Stepwise substitutions in a nanobody designed against a Variovorax tail assembly chaperone

The target was a tail assembly chaperone from Variovorax, possibly a single domain of it, with the sequence: MPKTKLGRPPESFDHTVKFIGLDGREDEIKVKFRYRTREEYAEFMDELFSAKKSEGAVAAGAEIKAAAKEGIDRDVEHIEGALLGWDFEDALDRVSIRLLANEVPAAIAAITDDYRVAITEGRVKN

The starting nanobody, numbered sequentially rather than by an antibody scheme, was: QVQLVESGGGLVQVGGSLRLSCVVSGSISDGYTMGWYRQAPGKRREMVADINSSGRTEYAGSVKGRFTISRDNAKKTSYLQMNNVKPEDTGVYYCRLINKDDYWGQGTQVTVSS

Folding the sequences together gives this model.
């Protein structure tokens, strides 16, 4: 008899994210992910990349700085939607997330990829 | 030490309204997420709503459009406004505070009379 019980999702789940720090060495951060079902995650991603929500979308021929800013802004929304907490000394807030996204994009990529894998491949750990 | 104190629970008629409060006491300097969770008899605890330090909110589908979470950072207080309550909203409501640590309040009972 399987131990898994349907209709009883976790409230959240903890995860250790590994990434390459600015010094070229492996670093890690402990995060608390918001649990989402696969359908809820799909809705979240649709919302995140919705053209309807992209105010002032970067036009063809736009400056590289404007494109980078849009990407960083999206990263902040992504992290806010994915994380409930982290163990950086900095508070988990928009200012700190933006700083991380701007200075250490590898950390953002690792966090968001680990979140995607955890949700879509069902590797949610208590 | 950080402590969470819920208030405002009680008996409410179907279709009525109730406002829950959660006051954070103690020293906490980090940005944090405030949340409300509930546990009905015979069920596991579930998320109702949360609000991060920037004011971004999330709601369970079952309460969307009826409940509103808010926070007053100056008072270190989170509110859950429950409108148009239904019998299935009955349960113990817990305040949660999340930063690098995870804190829970003691819970407050909400009972929706049919």
């Amino acid at each position: 008899m399987p131990k898994t019980k349907l209709g009883r999702p976790p409230e959240s789940f903890d995860h250790t994210v590994k990434f390459i720090g600015l010094d070229g060495r492996e670093d890690e951060i402990k995060v608390k992910f918001r649990y989402r079902t696969r359908e809820e995650y799909a809705e979240f991603m649709d919302e995140l990349f919705s053209a309807k929500k992209s105010e002032g979308a970067v036009a063809a021929g736009a400056e590289i700085k404007a494109a980078a800013k849009e990407g960083i802004d999206r990263d902040v929304e992504h992290i806010e939607g994915a994380l409930l907490g982290w163990d950086f000394e900095d508070a988990l807030d928009r200012v700190s997330i933006r700083l991380l996204a701007n200075e250490v994009p590898a950390a953002i990529a690792a966090i968001t990829d680990d979140y995607r894998v955890a949700i879509t491949e069902g590797r949610v750990k208590n | 030490q950080v402590q969470l104190v819920e208030s405002g629970g009680g008996l409410v008629q179907v279709g009525g309204s109730l406002r829950l409060s959660c006051v954070v006491s103690g020293s906490i300097s980090d940005g944090y997420t405030m949340g409300w969770y509930r546990q009905a008899p015979g069920k596991r605890r579930e998320m109702v709503a949360d609000i991060n330090s920037s004011g971004r909110t999330e709601y369970a589908g079952s309460v969307k459009g009826r409940f509103t979470i808010s926070r007053d950072n100056a008072k270190k207080t989170s509110y859950l406004q429950m409108n148009n309550v239904k019998p299935e909203d009955t349960g113990v409501y817990y305040c949660r505070l999340i930063n690098k640590d995870d804190y829970w309040g003691q819970g407050t009972q909400v009972t929706v009379s049919s």

All structures and binding effects described here, however plausible, were computed rather than measured.

The first step made the substitution Asp102Glu in CDR3 of the starting design, which served as the template. Asp102 had lain against target Lys32 and formed a salt bridge with it. The variant's predicted grip on the target was looser than before. It could not be placed reliably on the target, so its contacts were unknown. Glutamate keeps the charge but is one methylene longer, suggesting that reach mattered here as well as charge.

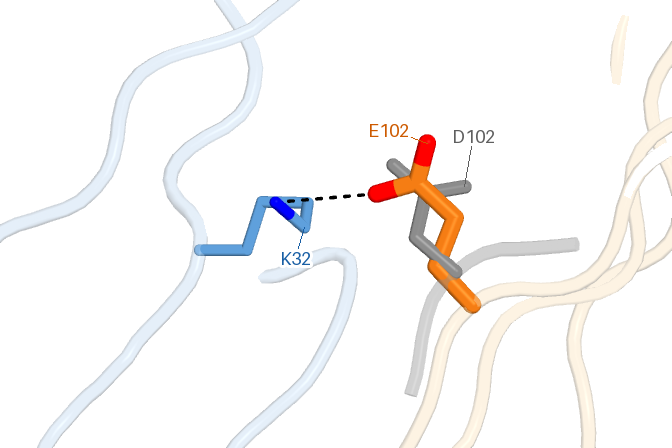
Asp102Glu beside target Lys32, with the old side chain in gray, the new one in orange and target residues in blue. Each close-up shows one of several predicted models, with close polar atoms joined by dashes; the text goes by what most predictions agree on, which may be fewer bonds.

Arg96Leu, also in CDR3, replaced an arginine that hydrogen-bonded to target Ser12 while sitting near the like charge of target Lys32. Predicted affinity for the target worsened. Again no dependable bound arrangement emerged. Leucine would remove the repulsion but cannot form side-chain hydrogen bonds, and the polar contact may have been worth more than that relief.

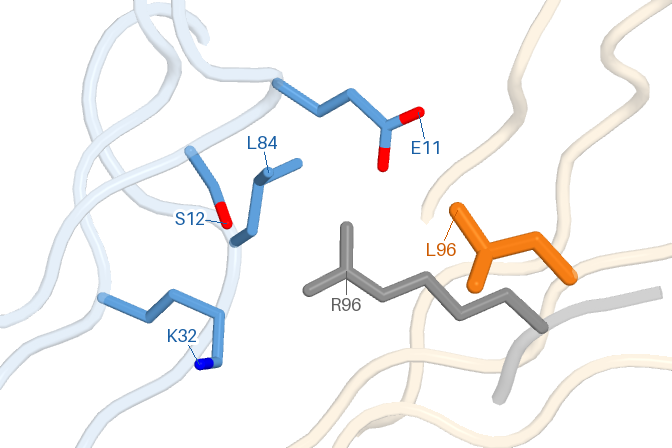
Arg96Leu with target Glu11, Ser12, Lys32 and Leu84.

Glu58Tyr altered a CDR2 residue that rested on target Arg34 and made a salt bridge with target Arg36. The variant was expected to bind more tightly than the template, and it became the new template. Tyr58 gave up the salt bridge but lay across target Arg34, Glu80 and Gly81, hydrogen-bonding to the backbone of the latter two. Elsewhere, binder Arg56 was no longer close to the like charges of Arg34 and Arg36, and binder Lys100 gained a hydrogen bond to the backbone of target Phe88. Glycine leaves a helix surface exposed, which probably suited a flat ring tipped with a hydroxyl.

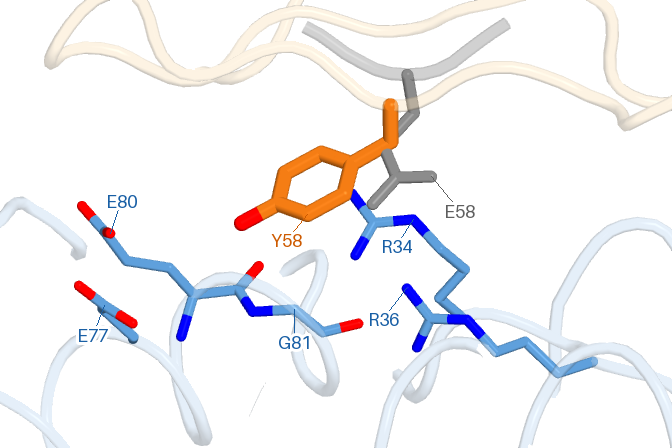
Glu58Tyr with target Arg34, Arg36, Glu77, Glu80 and Gly81.

The next step combined Ser53Ala and Tyr58Glu in CDR2. Ser53 had hydrogen-bonded to the backbone of target Leu92, and Tyr58 had covered target Arg34, Glu80 and Gly81. Judged against the template, the variant's modelled hold was much looser. Ala53 only grazed Leu92 and Asp93, Glu58 returned to its earlier contacts with Arg34 and Arg36, and the bond from Lys100 to Phe88 disappeared. Given the previous step, losing the tyrosine probably contributed, although the share due to Ser53Ala could not be separated.

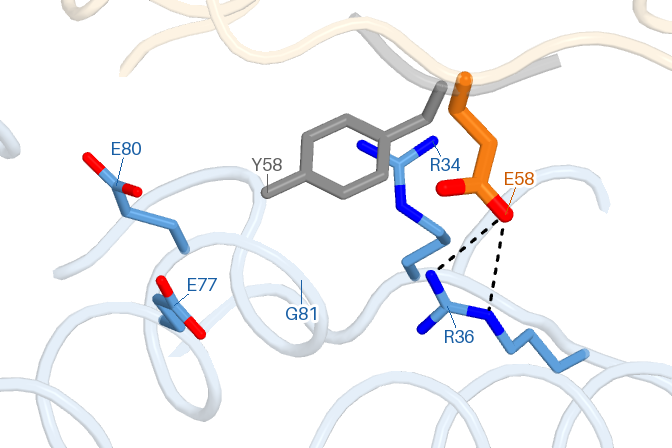
Tyr58Glu with target Arg34, Arg36, Glu77, Glu80 and Gly81.

Ile98Leu changed a CDR3 side chain that sat against target Lys32 and Leu84. When binding was computed, the substitution hurt it. Leu98 touched the same residues, so the contacts did not explain the loss. The two side chains differ in where they branch, and the shape of isoleucine may have fitted this spot better.

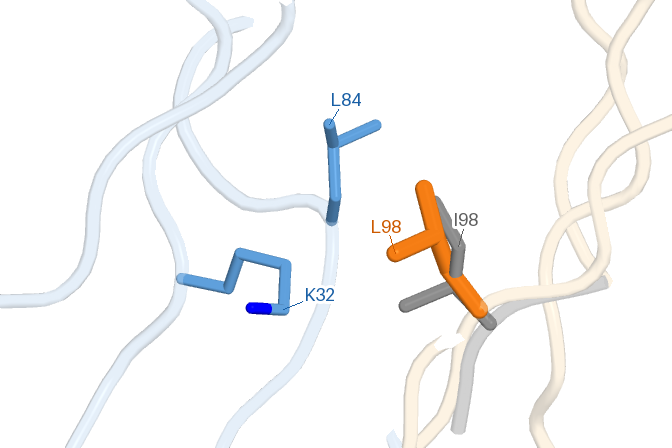
Ile98Leu with target Lys32 and Leu84.

Ser54Gln was made in CDR2, where the template's serine nestled against target Arg94 and hydrogen-bonded to its backbone. The variant's predicted affinity was lower than the template's. Gln54 leaned on Asp93 and Arg94 without that hydrogen bond, and Lys100 lost its bond to Phe88. A short side chain holds its polar group close to the main chain, and glutamine probably overshot the partner that serine had reached.

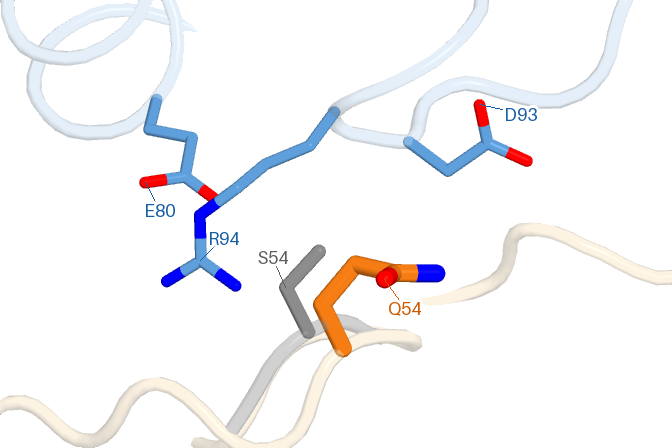
Ser54Gln with target Glu80, Asp93 and Arg94.

Asp30Ser in CDR1 was then paired with Ser53Ala. Asp30 had only brushed target Ala91, while Ser53 had bonded to the backbone of target Leu92. The variant's modelled grip was tighter than before, and both substitutions were carried forward. Ser30 and Ala53 made only glancing contacts, with Ala91 and with Leu92 and Asp93 respectively. Binder Thr33 now met target Leu84 and hydrogen-bonded to its backbone, while Lys100 lost its bond to Phe88. The loops may have settled differently, or removing a negative charge near an acidic stretch of the target may have helped, but neither substitution could be credited alone.

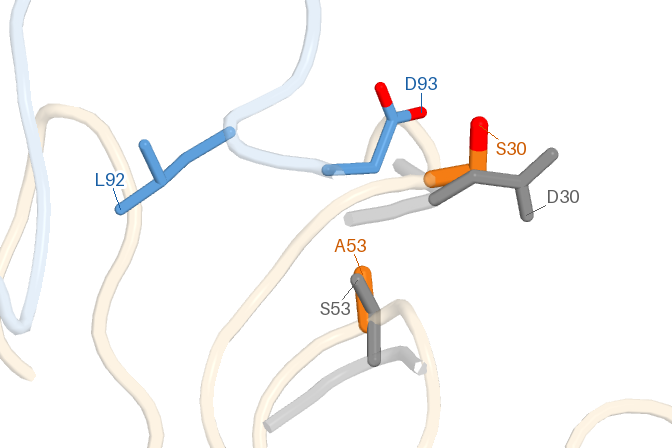
Ser53Ala and Asp30Ser, with target Leu92 and Asp93.

Ser54Lys again replaced the serine that lay against target Arg94 and bonded to its backbone. Predicted affinity worsened sharply. The calculation gave no trustworthy pose for this variant. As with glutamine, a long side chain probably could not reproduce the close fit of serine, and a positive charge next to Arg94 may have added to the cost.

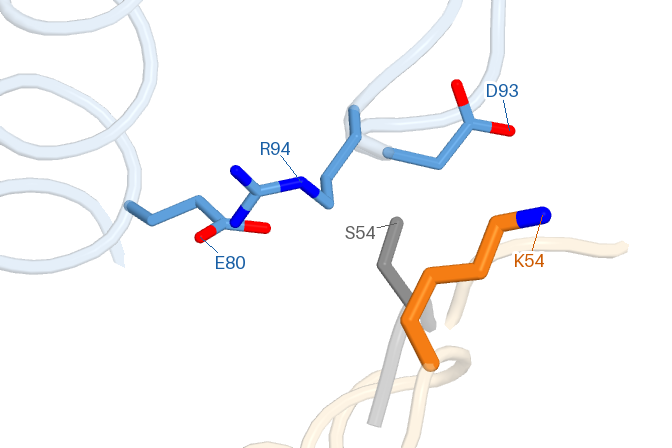
Ser54Lys with target Glu80, Asp93 and Arg94.

Ala53Pro changed a residue that lightly touched target Leu92 and Asp93. The variant was expected to bind about as well as the template, which was retained. Pro53 sat more fully against Leu92, while Tyr58 lost its hydrogen bond to the Glu80 backbone. The position apparently tolerated a compact ring, with the gain and the loss perhaps cancelling.

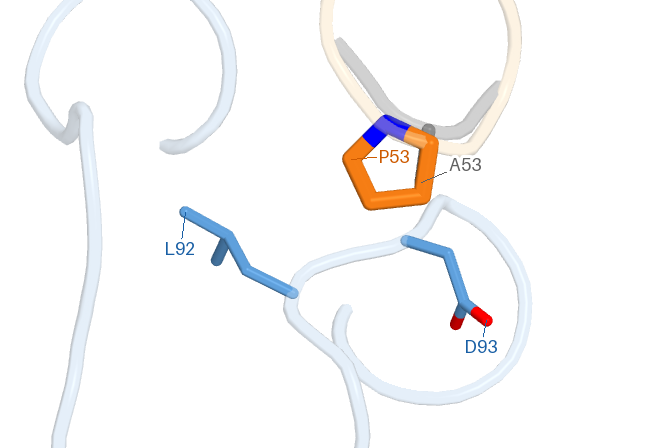
Ala53Pro with target Leu92 and Asp93.

Asp50Ala and Asn52Lys were introduced together in CDR2. Asp50 had formed a salt bridge with target Arg34, and Asn52 a hydrogen bond with target Glu80. Against the template, the variant's predicted hold was far looser. No convincing complex was obtained. Alanine cannot pair with Arg34, and lysine, though opposite in charge to Glu80, may have been too long for the space. Either change, or both, could have been responsible.

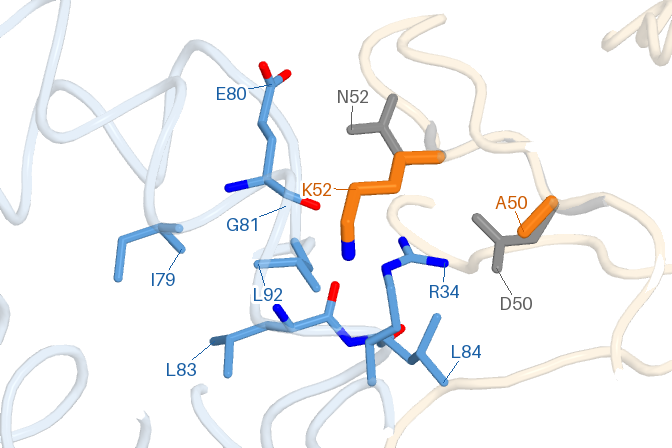
Asn52Lys and Asp50Ala, laid onto the earlier design's pose, with target Arg34, Glu80, Gly81, Leu84 and neighbouring residues.

Ser30Leu and Gly31Ala enlarged adjacent CDR1 residues. Both had skimmed target Ala91, and Gly31 had also skimmed Leu92. In the computed comparison, the pair hurt binding. Leu30 found no consistent partner, whereas Ala31 settled against Ala91. Binder Asn99 gained a hydrogen bond to the backbone of target Trp86, but Thr33 lost its packing and hydrogen bond at Leu84, and Asp102 no longer packed against Lys32. The added bulk, or the loss of glycine's flexibility, may have shifted the loop.

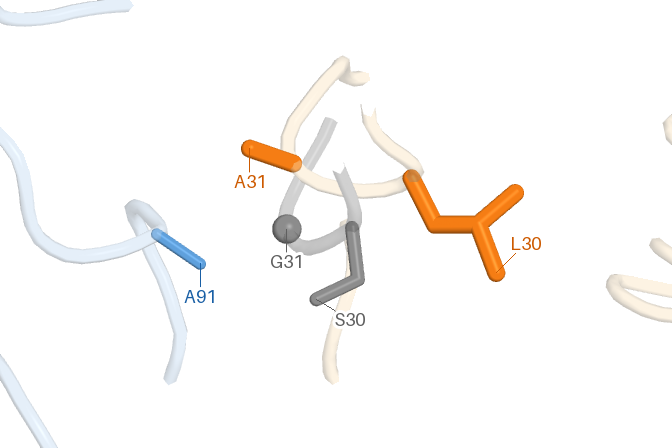
Gly31Ala and Ser30Leu, with target Ala91.

Ser54Thr added a methyl group to the serine bonded to the backbone of target Arg94. Relative to the template, the variant's predicted affinity was much lower. Thr54 lay against Asp93 and Arg94 but hydrogen-bonded to target Glu80 instead, and Thr33 no longer packed against Leu84. Keeping a hydroxyl was therefore not enough. Together with the glutamine and lysine variants, this suggested a site with little room for anything larger than serine.

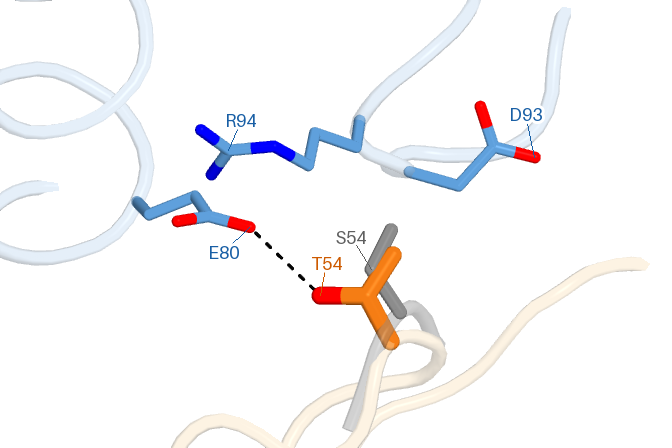
Ser54Thr with target Glu80, Asp93 and Arg94.

Lys100Leu replaced a CDR3 lysine that rested on target Asp87. The variant's computed grip was tighter than before, and it became the template. Leu100 lay among target Lys30, Val31, Lys32, Trp86 and Asp87, and its backbone hydrogen-bonded to Lys32. Asn99 gained a bond to the Trp86 backbone, although Thr33 lost its packing and bond at Leu84, and Tyr58 its bond to Glu80. Leucine probably suited the nonpolar surface formed by the valine, the tryptophan and the lysine stems, which a further positive charge would find hard to approach.

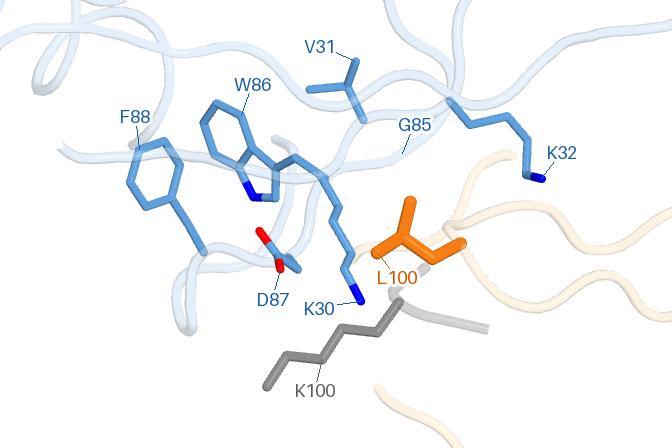
Lys100Leu with target Lys30, Val31, Lys32, Gly85, Trp86, Asp87 and Phe88.

Ile98Tyr put an aromatic ring in place of the isoleucine that contacted target Lys32 and Leu84. Modelled affinity worsened greatly. Tyr98 kept Leu84 but not Lys32, and Leu100 also stopped packing against Lys32. A new salt bridge between binder Arg56 and target Glu80 did not make up the difference. The ring was probably too large for the site and disturbed the seating of CDR3.

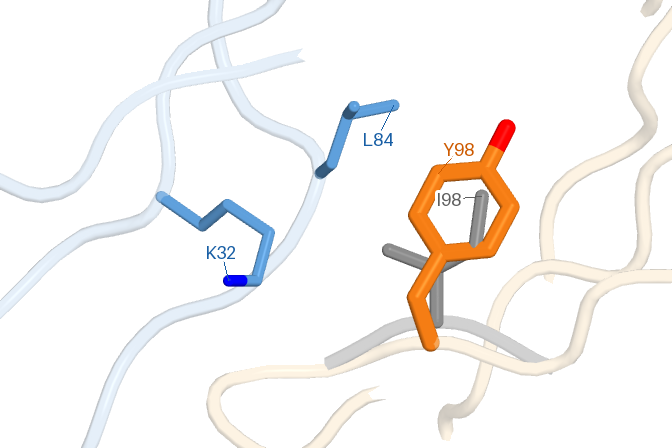
Ile98Tyr with target Lys32 and Leu84.

Ile98Phe exchanged the same isoleucine, lying against target Lys32 and Leu84, for a ring without the hydroxyl. The variant was expected to bind less tightly than the template. Phe98 likewise kept only Leu84, and Asp102 lost its salt bridge to Lys32, although Asn99 came to rest on target Gly85. The milder loss suggested that tyrosine's hydroxyl had carried an extra cost. Since leucine had also fared worse, the site seemed to select for the shape of isoleucine and not simply for hydrophobicity.

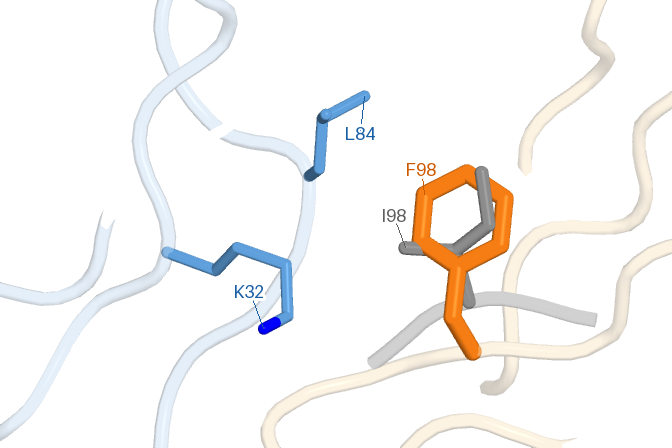
Ile98Phe with target Lys32 and Leu84.

Thr33Phe in CDR1 was combined with Arg56Lys in CDR2. Thr33 was by now only in faint contact with target Leu84, and Arg56 lay against target Glu80. Judged against the template, the variant's predicted hold was looser. Phe33 reached Leu83 and Leu84, and Leu100 reached Gly85, but Lys56 merely brushed Glu77 and Glu80. Asn52 lost its bond to Glu80, and Tyr58 traded its packing on Glu80 and its bond to Gly81 for a bond to the Glu80 backbone. Disruption around this helix probably outweighed the new nonpolar contacts, though it could not be assigned to either substitution.

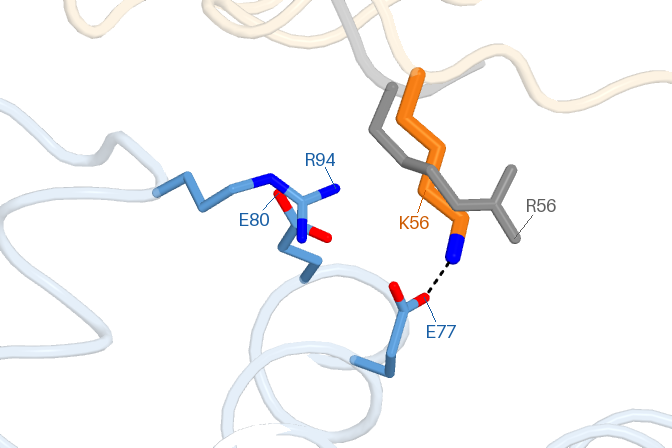
Arg56Lys with target Glu77, Glu80 and Arg94.

Ala53Val was paired with Leu100Lys. Ala53 had grazed target Leu92 and Asp93, while Leu100 had occupied the patch around target Val31 and Trp86. When evaluated, the pair hurt predicted binding. Val53 rested on Asp93, and Lys100 withdrew to Asp87 alone. Asn99 lost its bond to Trp86, while Thr33 regained its bond to Leu84. Reversing the earlier gain at position 100 was the likely cause, leaving the effect of valine unresolved.

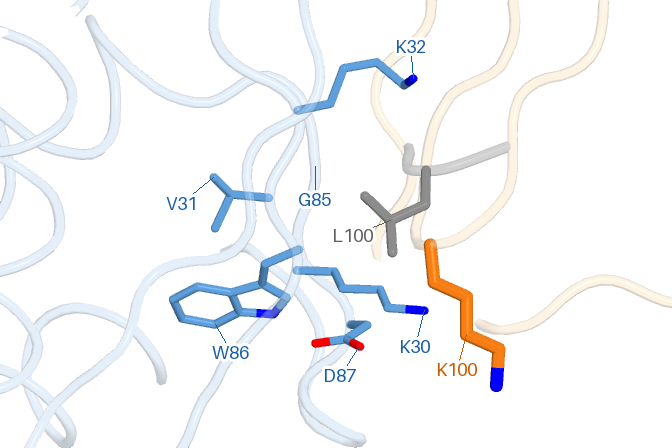
Leu100Lys with target Lys30, Val31, Lys32, Gly85, Trp86 and Asp87.

The best design overall carried Asp30Ser, Ser53Ala, Glu58Tyr and Lys100Leu. It was predicted to bind far better than the starting nanobody, with moderate confidence in the modelled interface. Its sequence was: QVQLVESGGGLVQVGGSLRLSCVVSGSISSGYTMGWYRQAPGKRREMVADINASGRTYYAGSVKGRFTISRDNAKKTSYLQMNNVKPEDTGVYYCRLINLDDYWGQGTQVTVSS

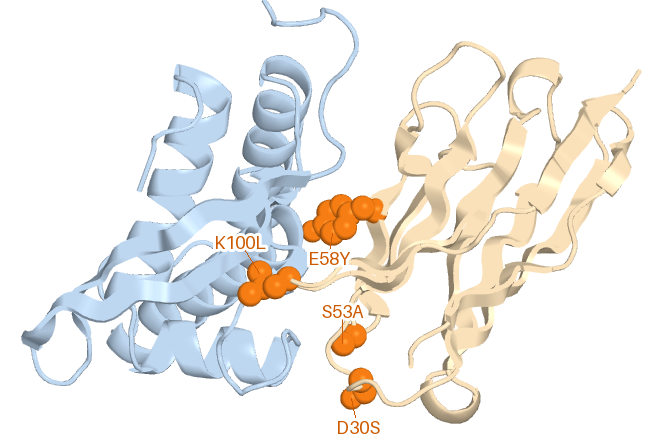
The final complex, with the target in pale blue, the binder in pale orange and side chains that differ from the start as orange spheres.

The predictions favored a binder that engaged the target's strands with CDR3 and the Glu80 helix with CDR2. In CDR3, they favored leucine at 100 for the patch around target Val31 and Trp86, and isoleucine at 98 against target Lys32 and Leu84. These were flanked by arginine at 96, bonded to target Ser12, and a short acid at 102, paired with Lys32. In CDR2, they favored tyrosine at 58 over target Arg34, Glu80 and Gly81, and serine at 54 beside the Arg94 backbone. Asp50, Asn52 and Arg56 supplied polar partners for Arg34 and Glu80, but were changed only in pairs of substitutions. Framework residues Tyr37, Arg45 and Trp104 met target Glu11 and were never varied.

Small residues were compatible with the peripheral positions 30, 31 and 53, and proline was tolerated at 53. The predictions disfavored larger side chains at 54, aromatic rings or leucine at 98, leucine at 96, glutamate at 58 or 102, and lysine at 100. Even conservative exchanges could be costly, so side-chain length and shape appeared to matter as much as chemical class.